Editing a nanobody against a phosphopantetheine attachment site

The starting design was a 123-residue nanobody (VHH), modelled against a largely helical face of a phosphopantetheine attachment site from Pseudonocardiaceae. All structures and binding effects described here were computed, and none was measured.

Target sequence: MPLQELEVSRIWADVIGIPEADADTNFFDLGGNSMLLLELINQLNEKLGIDTDVLMLLEHPTVAKLTSHVNSLDA

Starting design: QVQLVESGGGLVQAGGSLRLSCAASGSIDRILIQGWYRQAPGKERELVAAILLYGSINYADSVKGRFTISRDNAKNTVYLQMNSLKPEDTAVYYCNFLIERRSGGRRYTYDYWGKGTPVTVSS

Structure prediction before any mutation:
Amino acid sequence: MPLQELEVSRIWADVIGIPEADADTNFFDLGGNSMLLLELINQLNEKLGIDTDVLMLLEHPTVAKLTSHVNSLDA
Amino acid sequence: QVQLVESGGGLVQAGGSLRLSCAASGSIDRILIQGWYRQAPGKERELVAAILLYGSINYADSVKGRFTISRDNAKNTVYLQMNSLKPEDTAVYYCNFLIERRSGGRRYTYDYWGKGTPVTVSS
């Protein structure tokens, strides 16, 4: 089942502690840091059943880029 | 096992400068994120500055223009130049390395912290 940006965005926003995570803004520009990145990875993997890691997030550091990348792995 | 050794903290007057260093020893395959956090008494630990794997740098808004992070990849060392210090910069400063190790064809992430170096800025 393809991953939806809205699902990813809600988790990003919850982890950072903001009301909304813009899909095109870098995690670190939204107020993320390395401690929150580890929490984000745990929450994404647990709640969405996907297998992300730190390198993937550094390479795809927005909601839109990560969602697109994860969906491309199913192709 | 990776060990982090911080140095350069101390007592300084407002308006002064300090330079922190943090060297990692041990076997490191790849450094994903390295940087500095600080914690004042009664407050949560907060990011000061970090360098990401691909070279981008993030600063806390409160230190932008005053603090500069840099690294020496050959020595696995990260530095923090702290200028124009203010009493609100008083905290214990911790270095942090987020590293990758590879074992059995898998990638593992490890989070290492220094023991902290106290910085006191007097008015």
């Amino acid at each position: 089942m393809p991953l939806q940006e809205l699902e990813v965005s809600r988790i990003w926003a919850d982890v950072i502690g903001i009301p909304e995570a813009d899909a095109d803004t870098n995690f670190f520009d939204l107020g993320g840091n390395s401690m929150l990145l580890l929490e984000l990875i745990n929450q994404l993997n647990e709640k969405l059943g996907i297998d992300t890691d730190v390198l993937m997030l550094l390479e795809h550091p927005t909601v839109a880029k990560l969602t697109s990348h994860v969906n491309s792995l199913d192709a | 096992q990776v060990q982090l050794v911080e140095s350069g903290g101390g007592l300084v007057q407002a308006g002064g400068s300090l330079r922190l260093s943090c060297a990692a020893s041990g076997s490191i395959d790849r450094i994903l994120i390295q940087g500095w956090y600080r914690q004042a008494p009664g407050k949560e630990r907060e990011l000061v500055a970090a360098i990401l794997l691909y070279g981008s740098i993030n600063y806390a808004d409160s230190v932008k223009g005053r603090f500069t992070i840099s690294r020496d990849n050959a020595k696995n060392t990260v530095y923090l130049q702290m200028n124009s210090l203010k009493p609100e910069d008083t905290a214990v400063y911790y270095c942090n390395f987020l590293i990758e190790r590879r074992s059995g064809g898998r990638r593992y992430t490890y989070d290492y912290w220094g023991k902290g170096t106290p910085v006191t800025v007097s008015s």

Residues are numbered sequentially along each chain, without an antibody numbering scheme. The binder used all three CDR loops and part of its framework. In CDR1, L32 rested on target V54, and I33 on target F28, S34 and L58. In CDR2, L52 and N58 met target F28, while Y54 lay against target L55 and E59 and hydrogen-bonded to the latter. CDR3 covered target L38 and V54 with L98, T109 and D111, and its N96 hydrogen-bonded to target S34. Framework residues Y37, L47 and W113 gathered around the target's N33 to M35 stretch.

Each variant was made from the best design so far, called the working design, and compared with it. Edits always refer to binder positions.

1. With S56K in CDR2, predicted affinity was much higher. The serine had made no lasting contact, whereas the lysine lay against target N26 and formed a salt bridge with target D29. Binder R107 also came to rest on target L55. The likely explanation is that a long, positively charged side chain could reach a carboxylate that serine could not. The edit was carried forward.

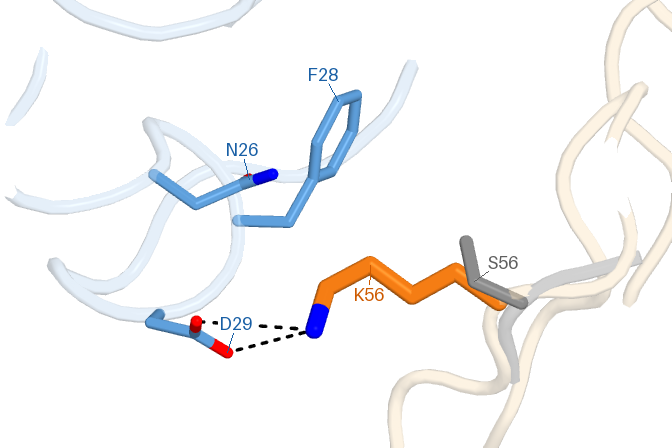
S56K near target N26, F28 and D29, with the old side chain in gray, the new one in orange and target residues in blue. Dashes in these pictures mark polar contacts in a single prediction; a bond that most other predictions lack is treated as absent in the text.

2. The CDR2 edits L53I and Y54F together reduced predicted binding. Position 53 only grazed the target with either side chain. F54 lay against target L55, L58 and E59, but without a hydroxyl it could not keep the tyrosine's hydrogen bond to E59. Binder R30 also lost its contact with target L55. The missing hydrogen bond is a plausible cause, although the two edits were not separated. Neither was kept.

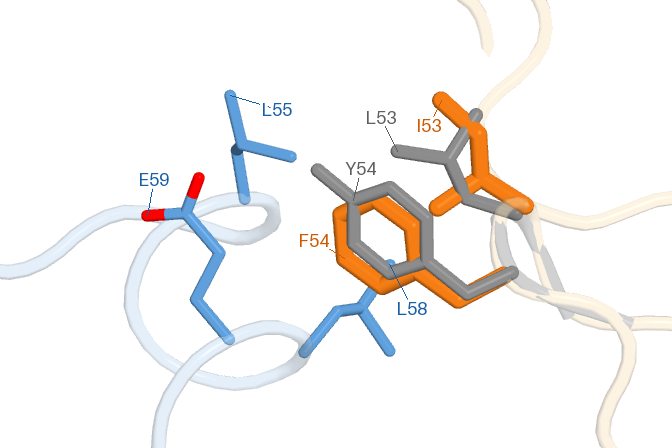
L53I and Y54F beside target L55, L58 and E59.

3. Predicted binding improved when L32F in CDR1 was combined with L52I in CDR2. L32 had reached only target V54, while the phenylalanine spread across V54, L55 and L58. I52 kept the contact with target F28 but gave up L58, which binder L53 now met. Binder I33, L98 and R107 lost contacts with target L58, S34 and L55, respectively. A broad ring seems well suited to this hydrophobic patch, but the credit belongs to the pair. Both edits entered the working design.

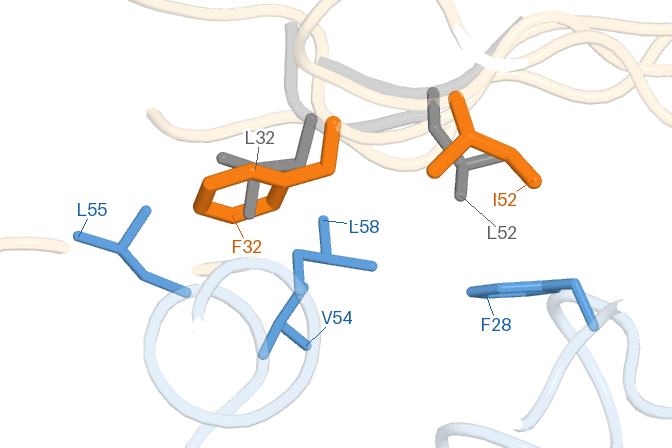
L32F and L52I with target F28, V54, L55 and L58.

4. R107S in CDR3 left predicted binding essentially unchanged. The arginine had formed a salt bridge with target D53, and the serine found no regular partner, while binder T109 gained a contact with target V54. The bridge apparently contributed little on balance, as can happen when water competes for both charges. The working design retained R107.

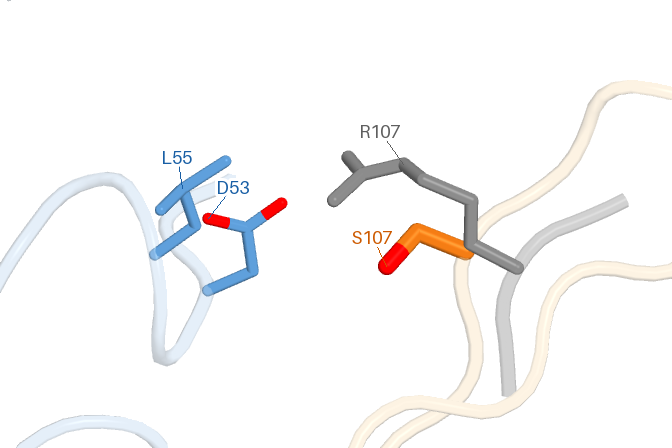
R107S alongside target D53 and L55.

5. For Y54K with K56Y, predicted affinity was much lower. K54 did not engage the target, so the tyrosine's packing and hydrogen bond with target E59 disappeared. Y56 only brushed target N26 and had no positive charge to offer target D29. The loop contained the same amino acids as before, which suggests that their placement mattered more than its overall charge. The variant was discarded.

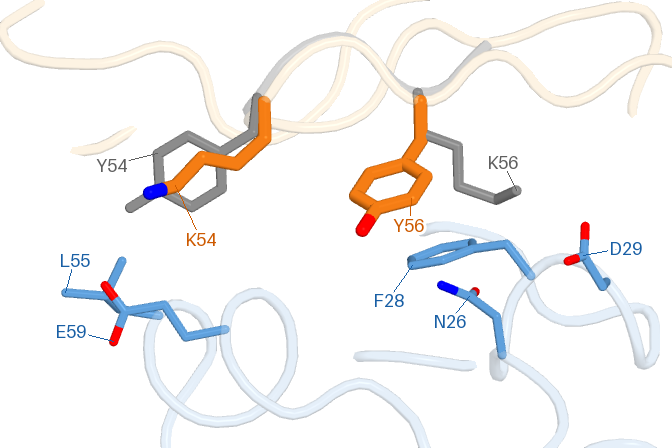
Y54K and K56Y with target N26, F28, D29, L55 and E59.

6. Combining I52P with N96L sharply reduced predicted binding. The variant could not be placed reliably on the target, so its contacts are unknown. Previously, I52 had rested on target F28 and N96 had hydrogen-bonded to target S34. Proline restricts the backbone, and a leucine side chain cannot form hydrogen bonds, so either edit could have been responsible. Both were dropped.

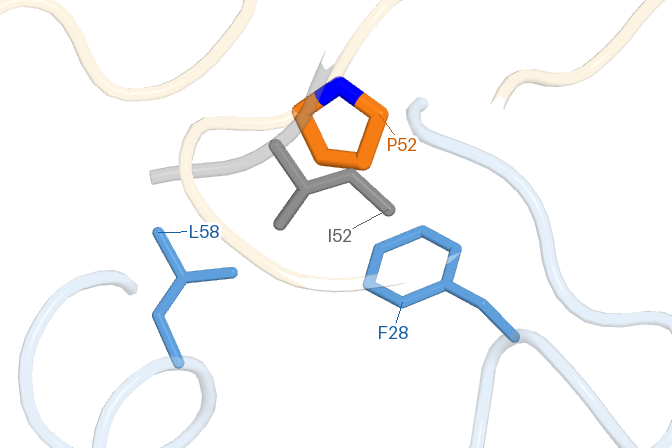
I52P, one of the two edits, shown with target F28 and L58.

7. The pair I52P and L53I also gave a much lower predicted affinity. P52 met target L58 in place of F28, and I53 had only a glancing contact with target L55 and L58, where leucine had sat against L58. Binder I33, Y54 and N58 gained contacts, while R30, F32 and Y37 lost some. This reshuffling suggests that an altered CDR2 disturbed the fit well beyond the edited positions. The working design stayed as it was.

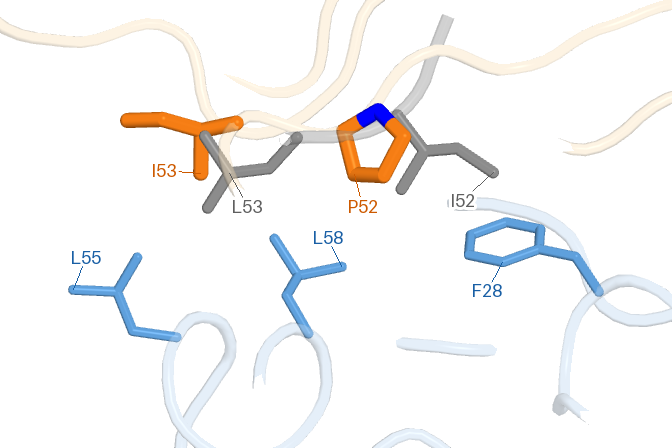
I52P and L53I near target F28, L55 and L58.

8. When F32L was paired with L53I, predicted binding was greatly reduced. Leucine at 32 again reached only target V54, giving up L55 and L58, while I53 kept its contact with target L58. Binder I33 and I52 moved onto L58, but R30 left target L55 and binder N58 lost a hydrogen bond to the backbone of target F28. The result fits a useful role for the F32 ring, though L53I may share the blame. Neither edit was adopted.

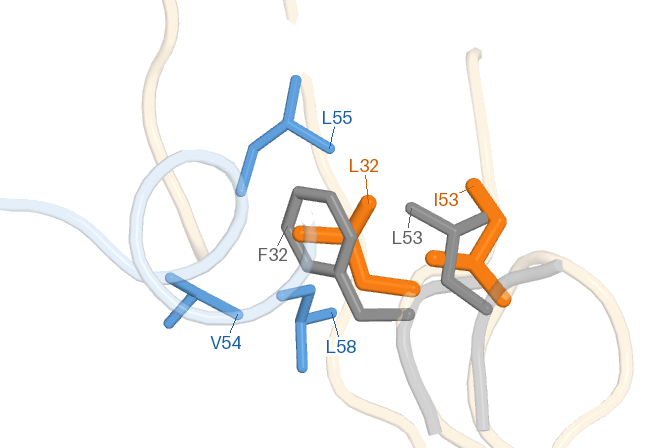
F32L and L53I beside target V54, L55 and L58.

9. Y54N alone made predicted affinity much lower. The tyrosine had both leaned on target E59 and hydrogen-bonded to it, and the asparagine did neither. Binder N58 also lost its hydrogen bond to the backbone of target F28. Asparagine can donate hydrogen bonds, but it was probably too short to do so here, and it lacks the ring's packing surface. Y54 was retained.

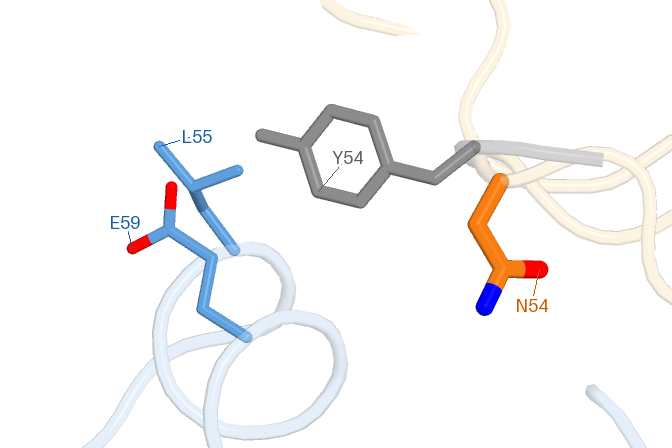
Y54N with target L55 and E59.

10. With I33L and Y54R, predicted binding was strongly reduced. L33 touched target F28 and S34 just as isoleucine had. R54 replaced the tyrosine's hydrogen bond and packing with a salt bridge to target E59, and binder Y37 lost its packing against target M35. A flexible charged chain may be a poor substitute for a ring here, although the altered branching at 33 could also have mattered. The pair was rejected.

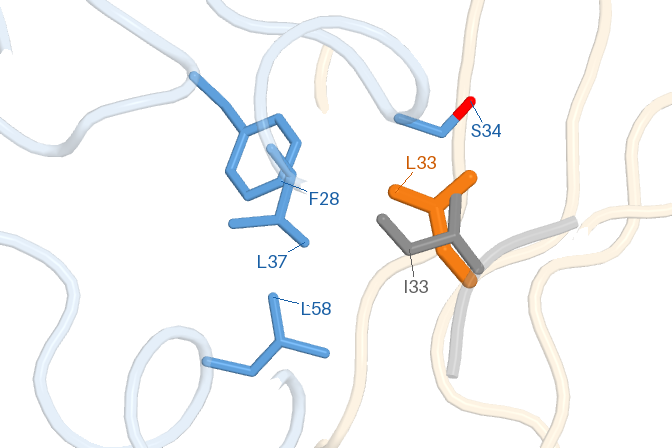
I33L, one edit of the pair, among target F28, S34, L37 and L58.

11. R30F in CDR1 brought a large drop in predicted affinity. The arginine had lain against target L55, presumably through the hydrocarbon part of its side chain, whereas phenylalanine made no persistent contact. A rigid ring may have been unable to follow the same path, so greater hydrophobicity did not bring better packing. The working design kept R30.

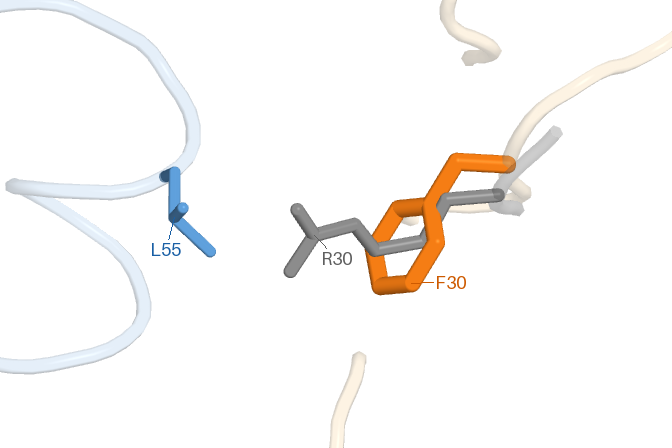
R30F next to target L55.

12. After N96Y in CDR3, predicted binding was much reduced. Tyrosine pressed against target S34 but did not reproduce the asparagine's hydrogen bond. Binder Y37 gained a hydrogen bond to the backbone of target M35, while N58 lost its bond to the backbone of target F28 and D111 left target L38. The site appears to suit a compact polar side chain. The edit was not kept.

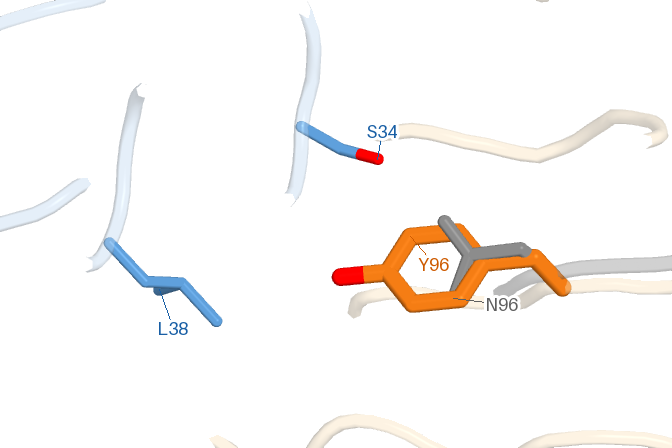
N96Y near target S34 and L38.

13. Predicted affinity was far lower with L98Y. Leucine had nestled against target L38 and V54, but the tyrosine variant yielded no trustworthy binding arrangement. A longer ring ending in a hydroxyl might not fit that hydrophobic site, though there were no new contacts with which to check this idea. L98 stayed.

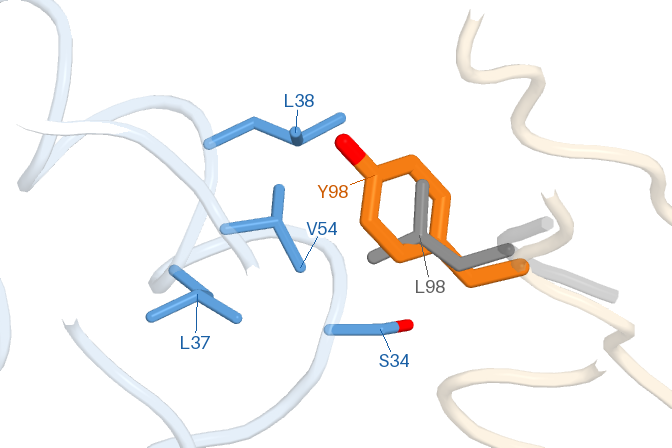
L98Y with target S34, L37, L38 and V54.

14. F32M together with L53Y greatly reduced predicted binding. Methionine still reached target V54, L55 and L58. Y53 extended the leucine's contact with target L58 to L55 and hydrogen-bonded to target E59. Meanwhile, binder Y54 lost E59 and bonded to the backbone of target L58, and binder R30 left target L55. The new tyrosine may have displaced a better-placed neighbor, or methionine may have packed less firmly than the ring. Neither edit was carried forward.

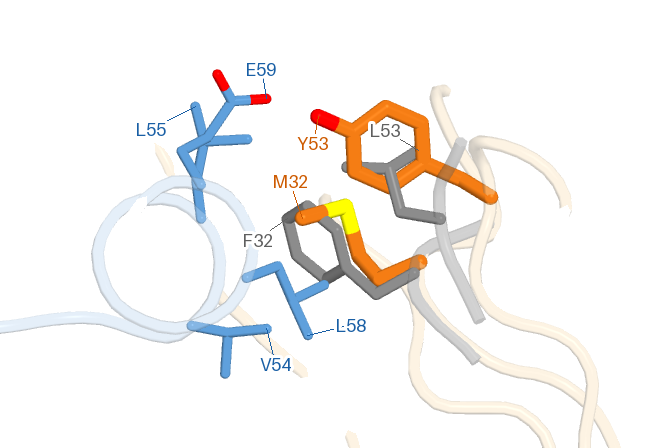
F32M and L53Y beside target V54, L55, L58 and E59.

15. For R107S with Y110D, both in CDR3, predicted affinity was higher. S107 gave up the salt bridge and only skimmed target D53 and L55, and position 110 had no sustained contact before or after. Elsewhere, binder R106 formed a salt bridge with target D51, Y37 gained a hydrogen bond to target N33, and L98 shifted from target V54 to S34. Binder N58 lost its bond to the backbone of target F28. Since R107S alone had been neutral, Y110D probably contributed, by itself or in combination, perhaps by repositioning the loop. Both edits joined the working design.

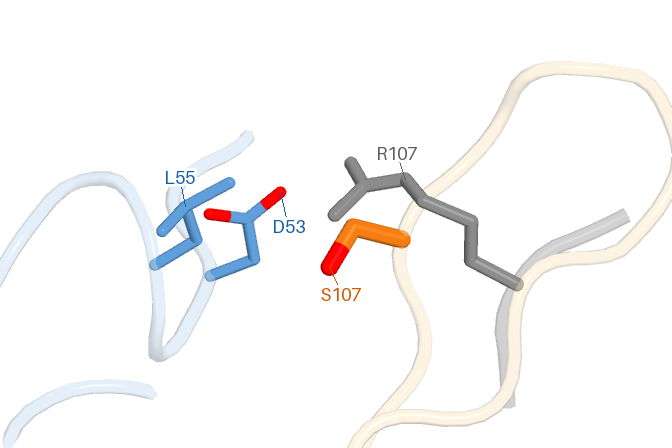
R107S, one of the paired edits, with target D53 and L55.

16. T109V in CDR3 left predicted binding much reduced. Valine touched target V54 as threonine had, but binder R106 lost its salt bridge to target D51 and Y37 its hydrogen bond to target N33. Binder N58 switched its backbone partner from target G32 to F28, and L98 regained target V54. Threonine and valine are similar in shape, so the hydroxyl may have helped organize the loop, though the contact at 109 does not itself explain the loss. The edit was discarded.

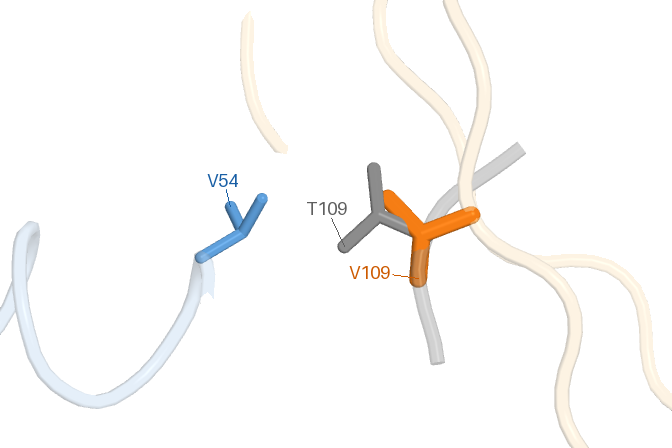
T109V beside target V54.

The best design overall was variant 15, carrying L32F, L52I, S56K, R107S and Y110D. Its predicted affinity was much higher than that of the starting design, and its interface was modelled with confidence.

Final design: QVQLVESGGGLVQAGGSLRLSCAASGSIDRIFIQGWYRQAPGKERELVAAIILYGKINYADSVKGRFTISRDNAKNTVYLQMNSLKPEDTAVYYCNFLIERRSGGRSYTDDYWGKGTPVTVSS

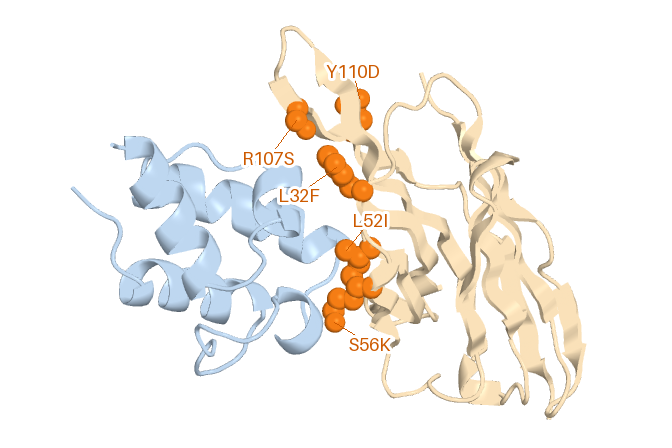
The whole final complex, with the target in pale blue, the binder in pale orange and side chains that differ from the start as orange spheres.

The predictions favored close coverage of the target's hydrophobic surface. Binder F32 spanned target V54, L55 and L58, flanked by the long side chain of R30 and by L53. Aliphatic I33 and I52 covered target F28, and L98 met target L38. Preferences at 32, 33, 52 and 53 are less certain, because these positions changed only in paired edits. Framework Y37, L47 and W113 held the target's N33 to M35 stretch but were never varied.

For polar contacts, the predictions favored a long positive side chain at binder 56 for target D29, a tyrosine at 54 for target E59, and a compact asparagine at 96 for target S34. In CDR3 they favored threonine at 109 and the S107 and D110 pair, which came with a salt bridge from R106 to target D51.

The predictions argued against aromatic rings at 30, 96 and 98, valine at 109 and replacing Y54. Every variant with proline at 52 or isoleucine at 53 also fared worse, though always alongside another edit. In these models, the target favored side chains of the right reach and shape over added bulk or charge alone.